# Fitting an antibody Fv to a DNA-binding protein from Okeania

The Fv covered a basic surface on a DNA-binding protein from an unclassified Okeania. The site ran from the N-terminus through a short helix and loop into a strand, with an aromatic patch alongside.

Target: MSRISKIQTKGKIDRQVYLKGTVESKAPFLETGAYELTDDTGSIWIFTKAELPEVGTEITIKGRISYQSIVVPELGNQDVGDFYVEEIERVEVENQNQEENEQQ

Starting Fv: VH: EVQLVESGGGLVQPGGSLRLSCAASGFTDNDGWMHWVRQAPGKGLEWLGEIYPLIGRTDYADSVKGRFTISADTSKNTAYLQMNSLRAEDTAVYYCAREEQIGEFYTLYYWGQGTLVTVSS VL: DIQMTQSPSSLSASVGDRVTITCRASQDIYDELAWYQQKPGKAPKLLIYSADRLESGVPSRFSGSGSGTDFTLTISSLQPEDFATYYCQQDFGTPYTFGQGTKVEIK

In silico complex, binder last:
Amino acid sequence: MSRISKIQTKGKIDRQVYLKGTVESKAPFLETGAYELTDDTGSIWIFTKAELPEVGTEITIKGRISYQSIVVPELGNQDVGDFYVEEIERVEVENQNQEENEQQ
Amino acid sequence: EVQLVESGGGLVQPGGSLRLSCAASGFTDNDGWMHWVRQAPGKGLEWLGEIYPLIGRTDYADSVKGRFTISADTSKNTAYLQMNSLRAEDTAVYYCAREEQIGEFYTLYYWGQGTLVTVSS
Amino acid sequence: DIQMTQSPSSLSASVGDRVTITCRASQDIYDELAWYQQKPGKAPKLLIYSADRLESGVPSRFSGSGSGTDFTLTISSLQPEDFATYYCQQDFGTPYTFGQGTKVEIK
């Protein structure tokens, strides 16, 4: 299991990692989506073609480290990009923090 | 077989500039974070900054941010430390180090022998 | 920034002694701590990574322990080649920071 903060600071592009954490947010796209996975050390975006997990779910995934460059000309062409993870496999979904939504 | 060799150290006056090189050889993969660490005479180790040469991402210690720039040339397997606006307190032995991944852990595994920079009138 | 405080700054010991060096982090760094040995005129040499994992080729008299904020390097029976300066270093996050060092001298 890799710590999320290490990927954010020391990620090596195309390395495969296992991550465990809790889903904090999600962003659906057309045929894909992303969710934010959080552990005790940090948070990182996971891009996936699978169904987005519910917020609050604890999951373990296998993913590939990638990097999105974001060059800002106003900052002297500094790269303010970030590492993210492309989900390869949803290994396990444990400790379901699922309560059914109550009727209003 | 694997080796890191720093070069470019020497005597320079305050306010001057100097460029250090760290040549890597014998590595089977060149997918490693490169770091600069210095040690003033009789003092401890101070981390200065890092680069991931494949994408050029860098980070710096506050003590040198804005004066020092780390770069790399992947075709030469060489990292550089450009030091500007040098001060007497920059006098130190400068090491380069390559961070290695051991299982799930990262550590400054390979170190060069260091190169001395003396900043003096 | 994460501050690393080593204790003691120096110690005198005899061959055969048990030596203990401690390192404290200013925040939780989990197990992300390395120990280095440095002899005069030489680069640091990795001894311990991930708080308690012995690097290949390092003698078994060296051991590391701790997690969170408190860490210990132990030399179970000091040998002549162990007289050196020892540094802890957190690799939890940048800037990486070192302890100020512990010089182990012959008594």
């Amino acid at each position: 299991m890799s710590r999320i903060s290490k990927i954010q600071t020391k990620g090596k592009i195309d390395r495969q990692v296992y991550l465990k954490g809790t889903v904090e947010s999600k962003a659906p796209f057309l045929e894909t989506g992303a969710y934010e996975l959080t552990d005790d050390t940090g948070s990182i975006w996971i891009f996936t073609k699978a169904e987005l997990p519910e917020v609050g779910t604890e999951i373990t995934i296998k993913g590939r480290i990638s990097y999105q460059s974001i060059v800002v000309p106003e900052l002297g062409n500094q790269d303010v990009g970030d590492f993210y993870v492309e989900e390869i496999e949803r290994v396990e979904v444990e400790n379901q923090n699922q309560e059914e939504n109550e009727q209003q | 077989e694997v080796q890191l060799v720093e070069s470019g150290g020497g005597l320079v006056q305050p306010g001057g500039s100097l460029r250090l090189s760290c040549a890597a050889s014998g590595f089977t993969d060149n997918d490693g974070w490169m770091h600069w660490v210095r040690q003033a005479p009789g003092k401890g180790l101070e981390w200065l900054g890092e680069i991931y040469p494949l994408i050029g991402r860098t980070d710096y210690a506050d003590s040198v941010k804005g004066r020092f720039t780390i770069s790399a040339d992947t075709s030469k397997n060489t990292a550089y430390l450009q030091m500007n606006s040098l001060r007497a307190e920059d006098t130190a032995v400068y090491y380069c180090a390559r961070e290695e991944q051991i299982g799930e852990f990262y550590t400054l595994y390979y170190w060069g022998q260091g190169t001395l920079v003396t900043v003096s009138s | 920034d994460i501050q690393m405080t080593q204790s003691p700054s120096s110690l005198s010991a005899s061959v055969g002694d048990r030596v203990t060096i401690t390192c404290r982090a200013s925040q939780d760094i989990y197990d992300e701590l390395a120990w280095y040995q440095q002899k005069p005129g030489k680069a640091p040499k990795l001894l311990i990574y991930s708080a308690d994992r012995l690097e290949s080729g390092v003698p078994s008299r060296f051991s590391g322990s701790g997690s969170g904020t408190d860490f210990t390097l132990t030399i179970s029976s000091l040998q002549p080649e162990d007289f050196a300066t020892y540094y802890c270093q957190q690799d939890f996050g940048t800037p990486y920071t070192f302890g100020q060092g512990t010089k182990v001298e012959i008594k």

Every structure and binding effect here was computed, and none was measured. Numbering is sequential along each chain, and Fv residues are marked VH or VL. Each step began from the template, the best design so far.

## 1. VH Asp29 and Arg57

Glycine in place of VH Asp29 and valine in place of VH Arg57 ranked worse. VH Asp29 had no stable contact, but VH Arg57 in CDR-H2 had hydrogen-bonded to the target's Gln8 backbone and lain against Tyr67 and Phe83. Valine probably lacked the reach, although the variant could not be placed reliably.

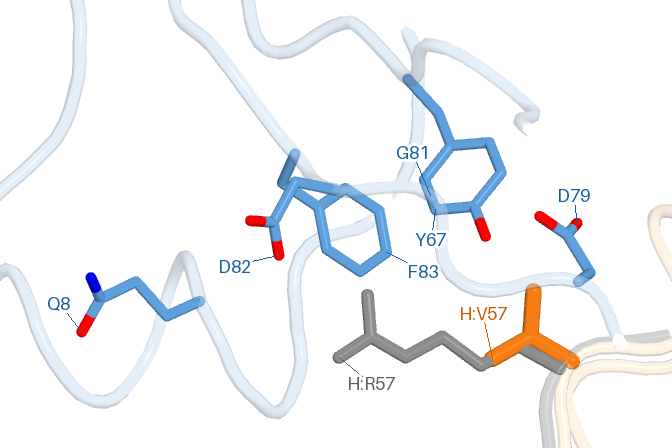
Valine (orange) in place of VH Arg57 (gray), overlaid on the template's pose, with target residues including Gln8, Tyr67 and Phe83 in blue. The close-ups each come from a single predicted structure, whose polar contacts are dashed; the text counts only contacts that most of the models share.

## 2. VH Trp33, His35 and Tyr52

Aspartate in place of VH Trp33, glutamate in place of VH His35 and isoleucine in place of VH Tyr52 reduced predicted binding. The tryptophan had covered target Lys10 and Phe83, the tyrosine had covered Lys12, and both had bonded to target backbone. The histidine had only grazed Lys10. The new pose was uncertain, but extra negative charge apparently could not replace the rings.

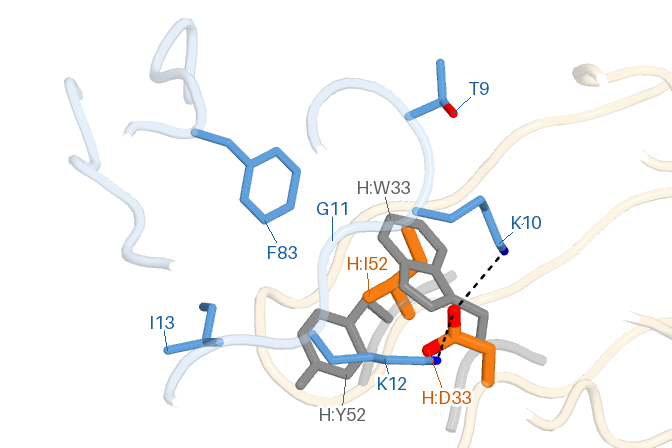
Aspartate in place of VH Trp33 and isoleucine in place of VH Tyr52, with target Lys10, Lys12, Ile13 and Phe83.

## 3. VH Glu104

Lysine in place of VH Glu104 was predicted to be deleterious. This CDR-H3 glutamate had touched target Met1 and bonded to the Ser2 backbone. No dependable pose emerged, and repulsion from the basic surface is a plausible cause.

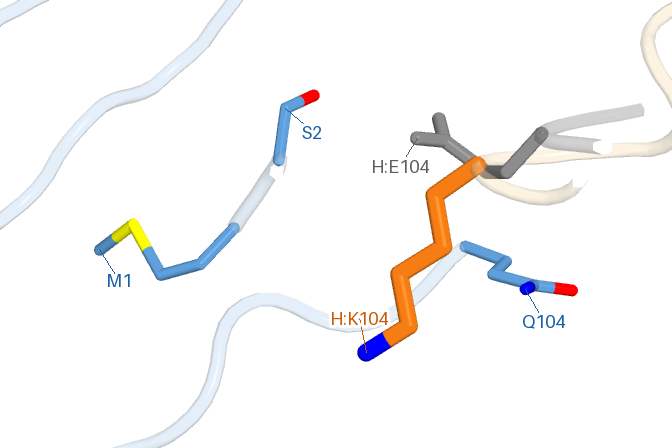
Lysine in place of VH Glu104, with target Met1 and Ser2.

## 4. VH Asp29 and Gly32, VL Phe92

Predicted affinity fell with asparagine in place of VH Asp29, threonine in place of VH Gly32 and glycine in place of VL Phe92. The phenylalanine had rested on target Thr41, and VH Gly32 had brushed Lys12. Lost packing or crowding may have mattered, but the new geometry was unresolved.

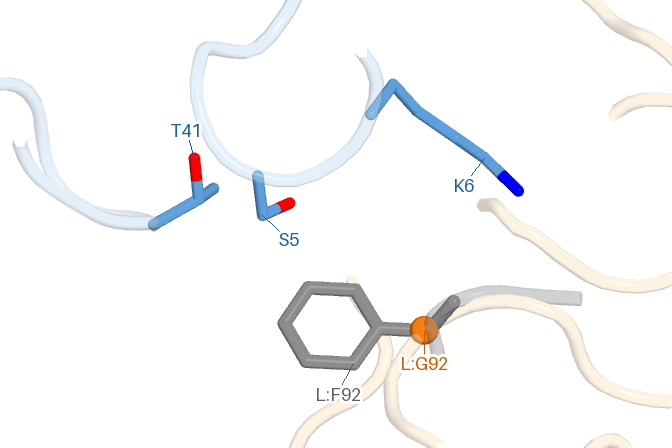
Glycine in place of VL Phe92, overlaid on the template's pose, with target Ser5, Lys6 and Thr41.

## 5. VH Glu104, VL Tyr30

Glycine in place of VH Glu104 and lysine in place of VL Tyr30 were predicted to destabilize the complex. The CDR-L1 tyrosine had lain against target Arg3 and Thr41 and bonded to the Asp40 backbone. Lysine might repel Arg3, and glycine had no side chain to offer Met1, though no clear pose supported either explanation.

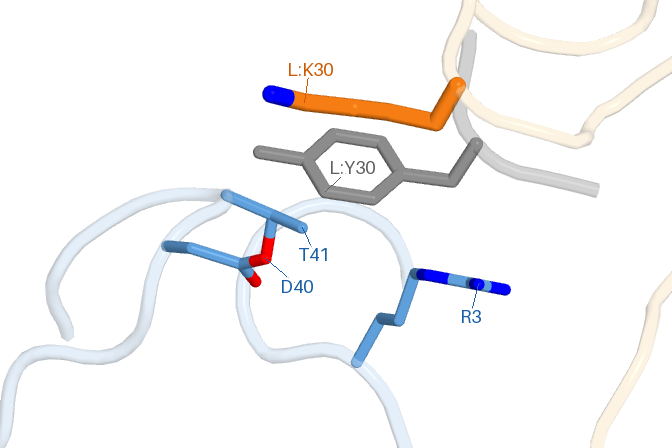
Lysine in place of VL Tyr30, with target Arg3, Asp40 and Thr41.

## 6. VH Tyr106

Phenylalanine in place of VH Tyr106 improved predicted binding, replacing the starting Fv as the template. The ring stayed against target Lys6 and traded Lys12 for Lys10. Without its hydroxyl, it may have settled more easily between the lysines' hydrocarbon stems.

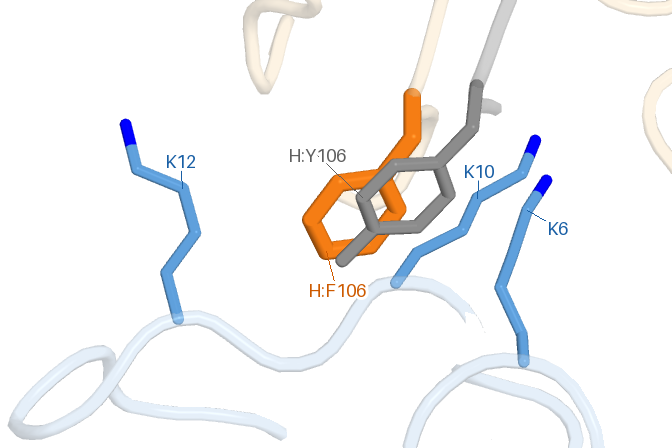
Phenylalanine in place of VH Tyr106, with target Lys6, Lys10 and Lys12.

## 7. VH Phe106, VL Glu32 and Tyr96

Isoleucine in place of VH Phe106, lysine in place of VL Glu32 and methionine in place of VL Tyr96 ranked far worse. Both rings had contacted target Lys10, and the glutamate had formed salt bridges with Arg3 and Lys6. The charge reversal is a natural suspect, but it was not isolated and the pose was unreliable.

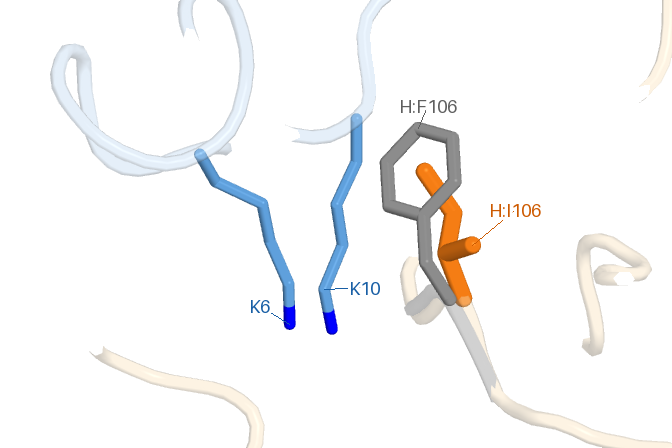
Isoleucine in place of VH Phe106, overlaid on the template's pose, with target Lys6 and Lys10.

## 8. VH Asp31 and Glu104

Asparagine in place of VH Asp31 and glutamine in place of VH Glu104 were together predicted to be beneficial, and both were kept. The CDR-H1 position exchanged salt bridges with target Lys12 and Arg15 for a hydrogen bond to the Ile13 backbone. The glutamine retained the Met1 contacts and bonded to Ser2 through its own backbone. VH Glu100 picked up target Lys12, perhaps offsetting the lost charge pairs.

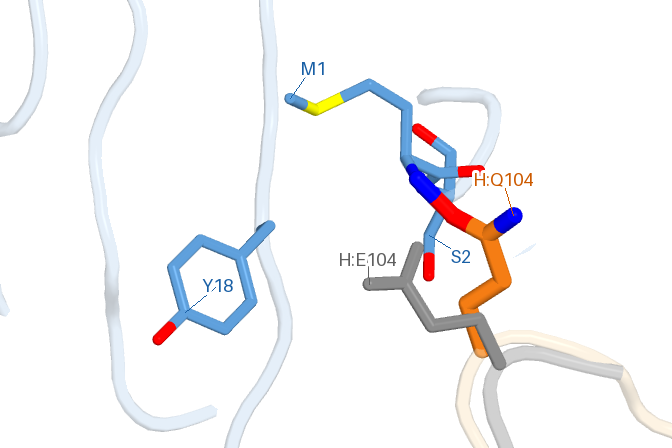
Glutamine in place of VH Glu104, with target Met1, Ser2 and Tyr18.

## 9. VH Gly32, VL Asp31

Serine in place of VH Gly32 and glutamine in place of VL Asp31 were predicted to be roughly neutral and were not adopted. Serine gained a hydrogen bond to target Lys12, but salt bridges were lost, including that from VL Asp31 to target Arg3. The effects may have cancelled.

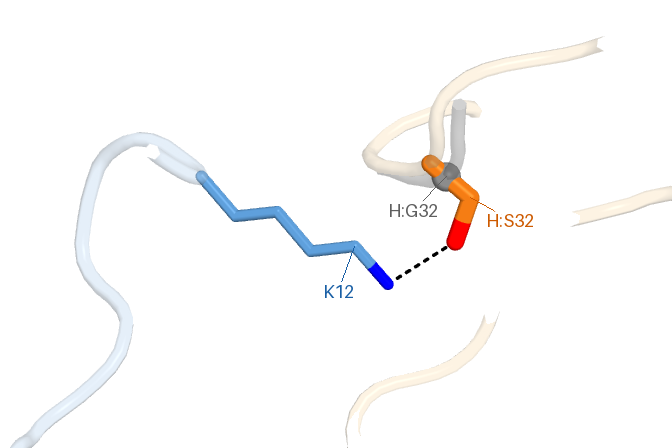
Serine in place of VH Gly32, with target Lys12.

## 10. VH Gln101

With phenylalanine in place of VH Gln101, predicted affinity rose and the template was updated. A hydrogen bond to the target's Gln16 backbone gave way to packing against Arg15 and Val17, whose flat guanidinium and nonpolar side chain can suit a ring. VH Gln104 took over the backbone bond, probably making the exchange cheap.

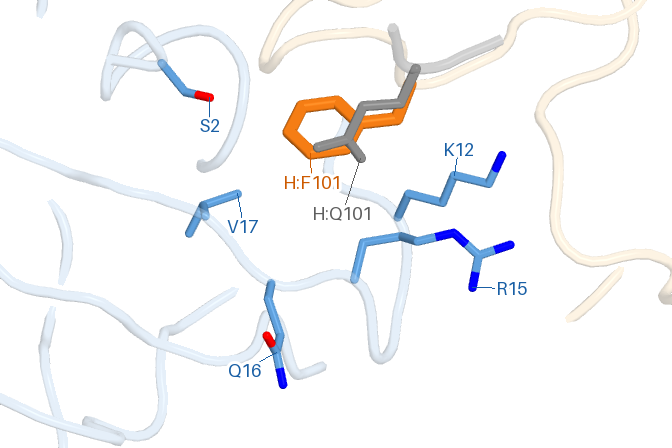
Phenylalanine in place of VH Gln101, with target Arg15, Gln16 and Val17.

## 11. VH Arg57

Isoleucine in place of VH Arg57 sharply reduced predicted binding. In this template, arginine had hydrogen-bonded to target Tyr67 and the Gly81 backbone, whereas isoleucine merely leaned on Phe83. Consistent with step 1, a branched nonpolar residue seemed a poor substitute for a long hydrogen-bond donor.

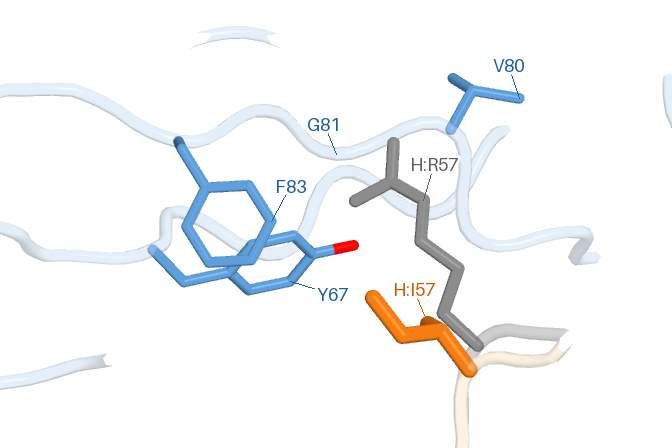
Isoleucine in place of VH Arg57, with target Tyr67, Gly81 and Phe83.

## 12. VH Trp33 and Arg57, VL Glu32

Valine in place of VH Trp33, lysine in place of VH Arg57 and aspartate in place of VL Glu32 were predicted to be strongly deleterious. Charges were preserved, but the ring on target Lys10 and Phe83 and the guanidinium at Tyr67 were gone, and the acid facing Arg3 was shorter. Charge alone appeared insufficient, though no trustworthy pose showed what failed.

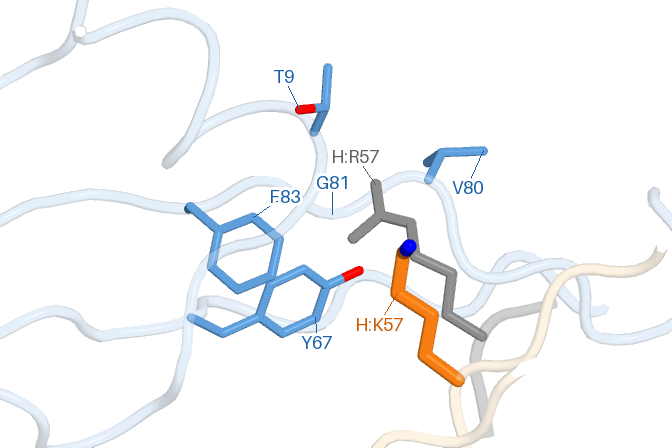
Lysine in place of VH Arg57, with target Tyr67, Gly81 and Phe83.

## 13. VH Gly32 and Glu99, VL Thr94

Alanine in place of VH Gly32, leucine in place of VH Glu99 and asparagine in place of VL Thr94 were predicted to stabilize the complex, and all entered the template. Leucine replaced a salt bridge to target Lys10 with packing, while asparagine hydrogen-bonded to that lysine, which threonine had scarcely reached. Alanine made no lasting contact. The combination may have accommodated both the lysine's stem and its charged tip.

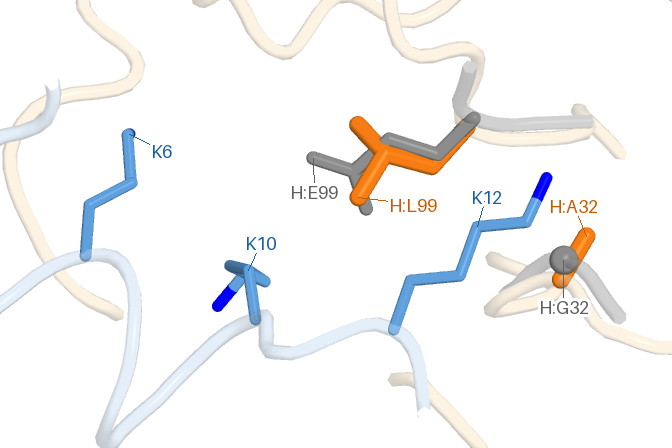
Leucine in place of VH Glu99 and alanine in place of VH Gly32, with target Lys6, Lys10 and Lys12.

## 14. VL Gly93

Lysine in place of VL Gly93 left predicted binding essentially unchanged, so the template stood. Neither residue at this CDR-L3 position engaged the target steadily, which probably explains why the positive charge was tolerated.

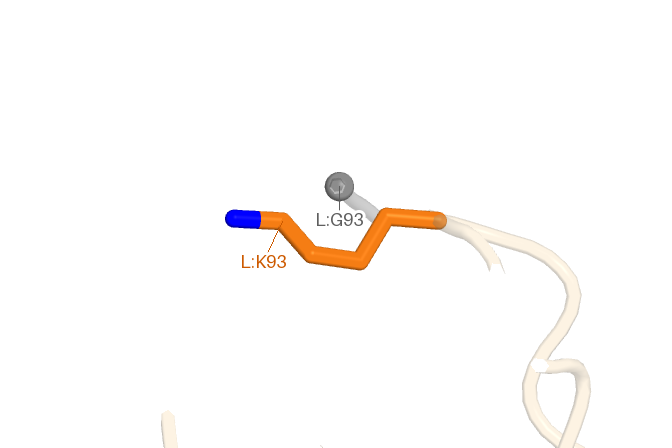
Lysine in place of VL Gly93, with no target residue near enough to draw.

## 15. VH Asn31, Ile55 and Phe101

Predicted affinity fell steeply with tyrosine in place of VH Asn31, arginine in place of VH Ile55 and leucine in place of VH Phe101. Tyrosine lost asparagine's hold on target Lys12 and the Ile13 backbone, and leucine kept Arg15 but released Lys12. Arginine still met Tyr67, as isoleucine had. A looser grip on the Lys12 loop may explain the drop.

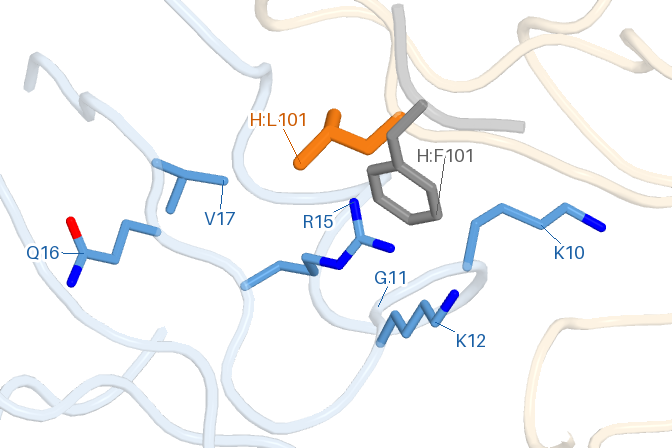
Leucine in place of VH Phe101, with target Lys12, Arg15 and Val17.

## 16. VH Met34, Gly103 and Phe105

Isoleucine in place of VH Met34, aspartate in place of VH Gly103 and threonine in place of VH Phe105 ranked better and were carried forward. None of the new residues contacted the target consistently, and glycine's backbone bond to target Arg15 disappeared. Elsewhere, VH Asp29 gained a salt bridge to that arginine. The effect may have been indirect, as the contacts do not clearly explain it.

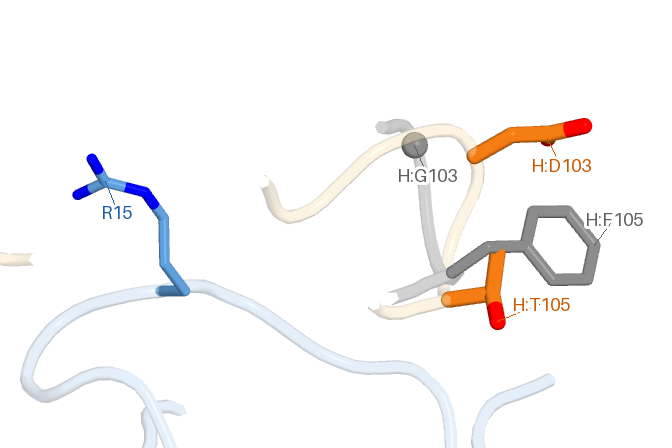
Aspartate in place of VH Gly103 and threonine in place of VH Phe105, with target Arg15.

## 17. VH Leu99

Isoleucine in place of VH Leu99 ranked worse and was dropped. Leucine had pressed against target Lys10, whereas isoleucine only skimmed Lys12. Branching nearer the backbone probably spoiled the fit.

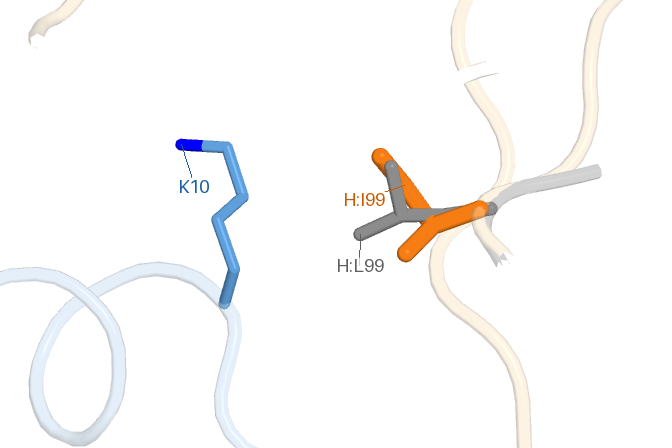
Isoleucine in place of VH Leu99, with target Lys10.

## What this target wants

The best design came from step 16 and ranked far better than the start.

Final Fv: VH: EVQLVESGGGLVQPGGSLRLSCAASGFTDNNAWIHWVRQAPGKGLEWLGEIYPLIGRTDYADSVKGRFTISADTSKNTAYLQMNSLRAEDTAVYYCARLEFIDQTFTLYYWGQGTLVTVSS VL: DIQMTQSPSSLSASVGDRVTITCRASQDIYDELAWYQQKPGKAPKLLIYSADRLESGVPSRFSGSGSGTDFTLTISSLQPEDFATYYCQQDFGNPYTFGQGTKVEIK

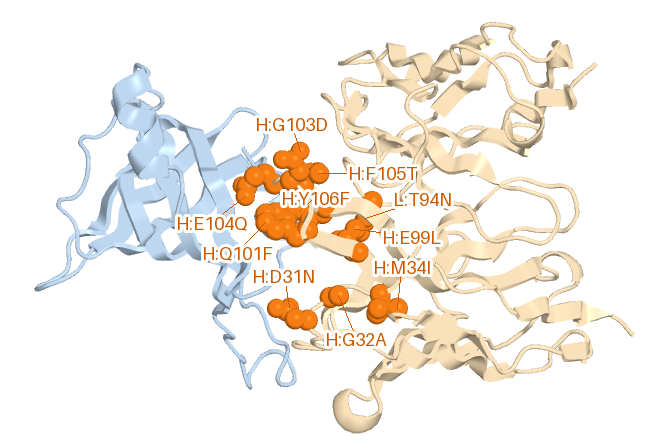
The final complex, with the target pale blue, the Fv pale orange and side chains that differ from the start as orange spheres.

The predictions favored surrounding the target's basic side chains with well-shaped packing groups: VH Trp33, Leu99 and Phe106 and VL Tyr96 around Lys10, and VH Phe101 against Arg15. Polar partners completed the fit, with VH Glu50 and VL Asn94 at target Lys10, and VL Asp31, Glu32 and Asp91 at the Arg3 and Lys6 patch. They also favored neutral amides at VH 31 and 104 and arginine at VH 57, all bonding to target backbone. Single mutations support the choices at VH 57, 99, 101 and 106, while the rest depend on grouped mutations or modelled contacts.

The predictions argued against lysine facing the target's N-terminal residues, stripping contacting aromatic rings, and beta-branched residues at VH 57 or 99.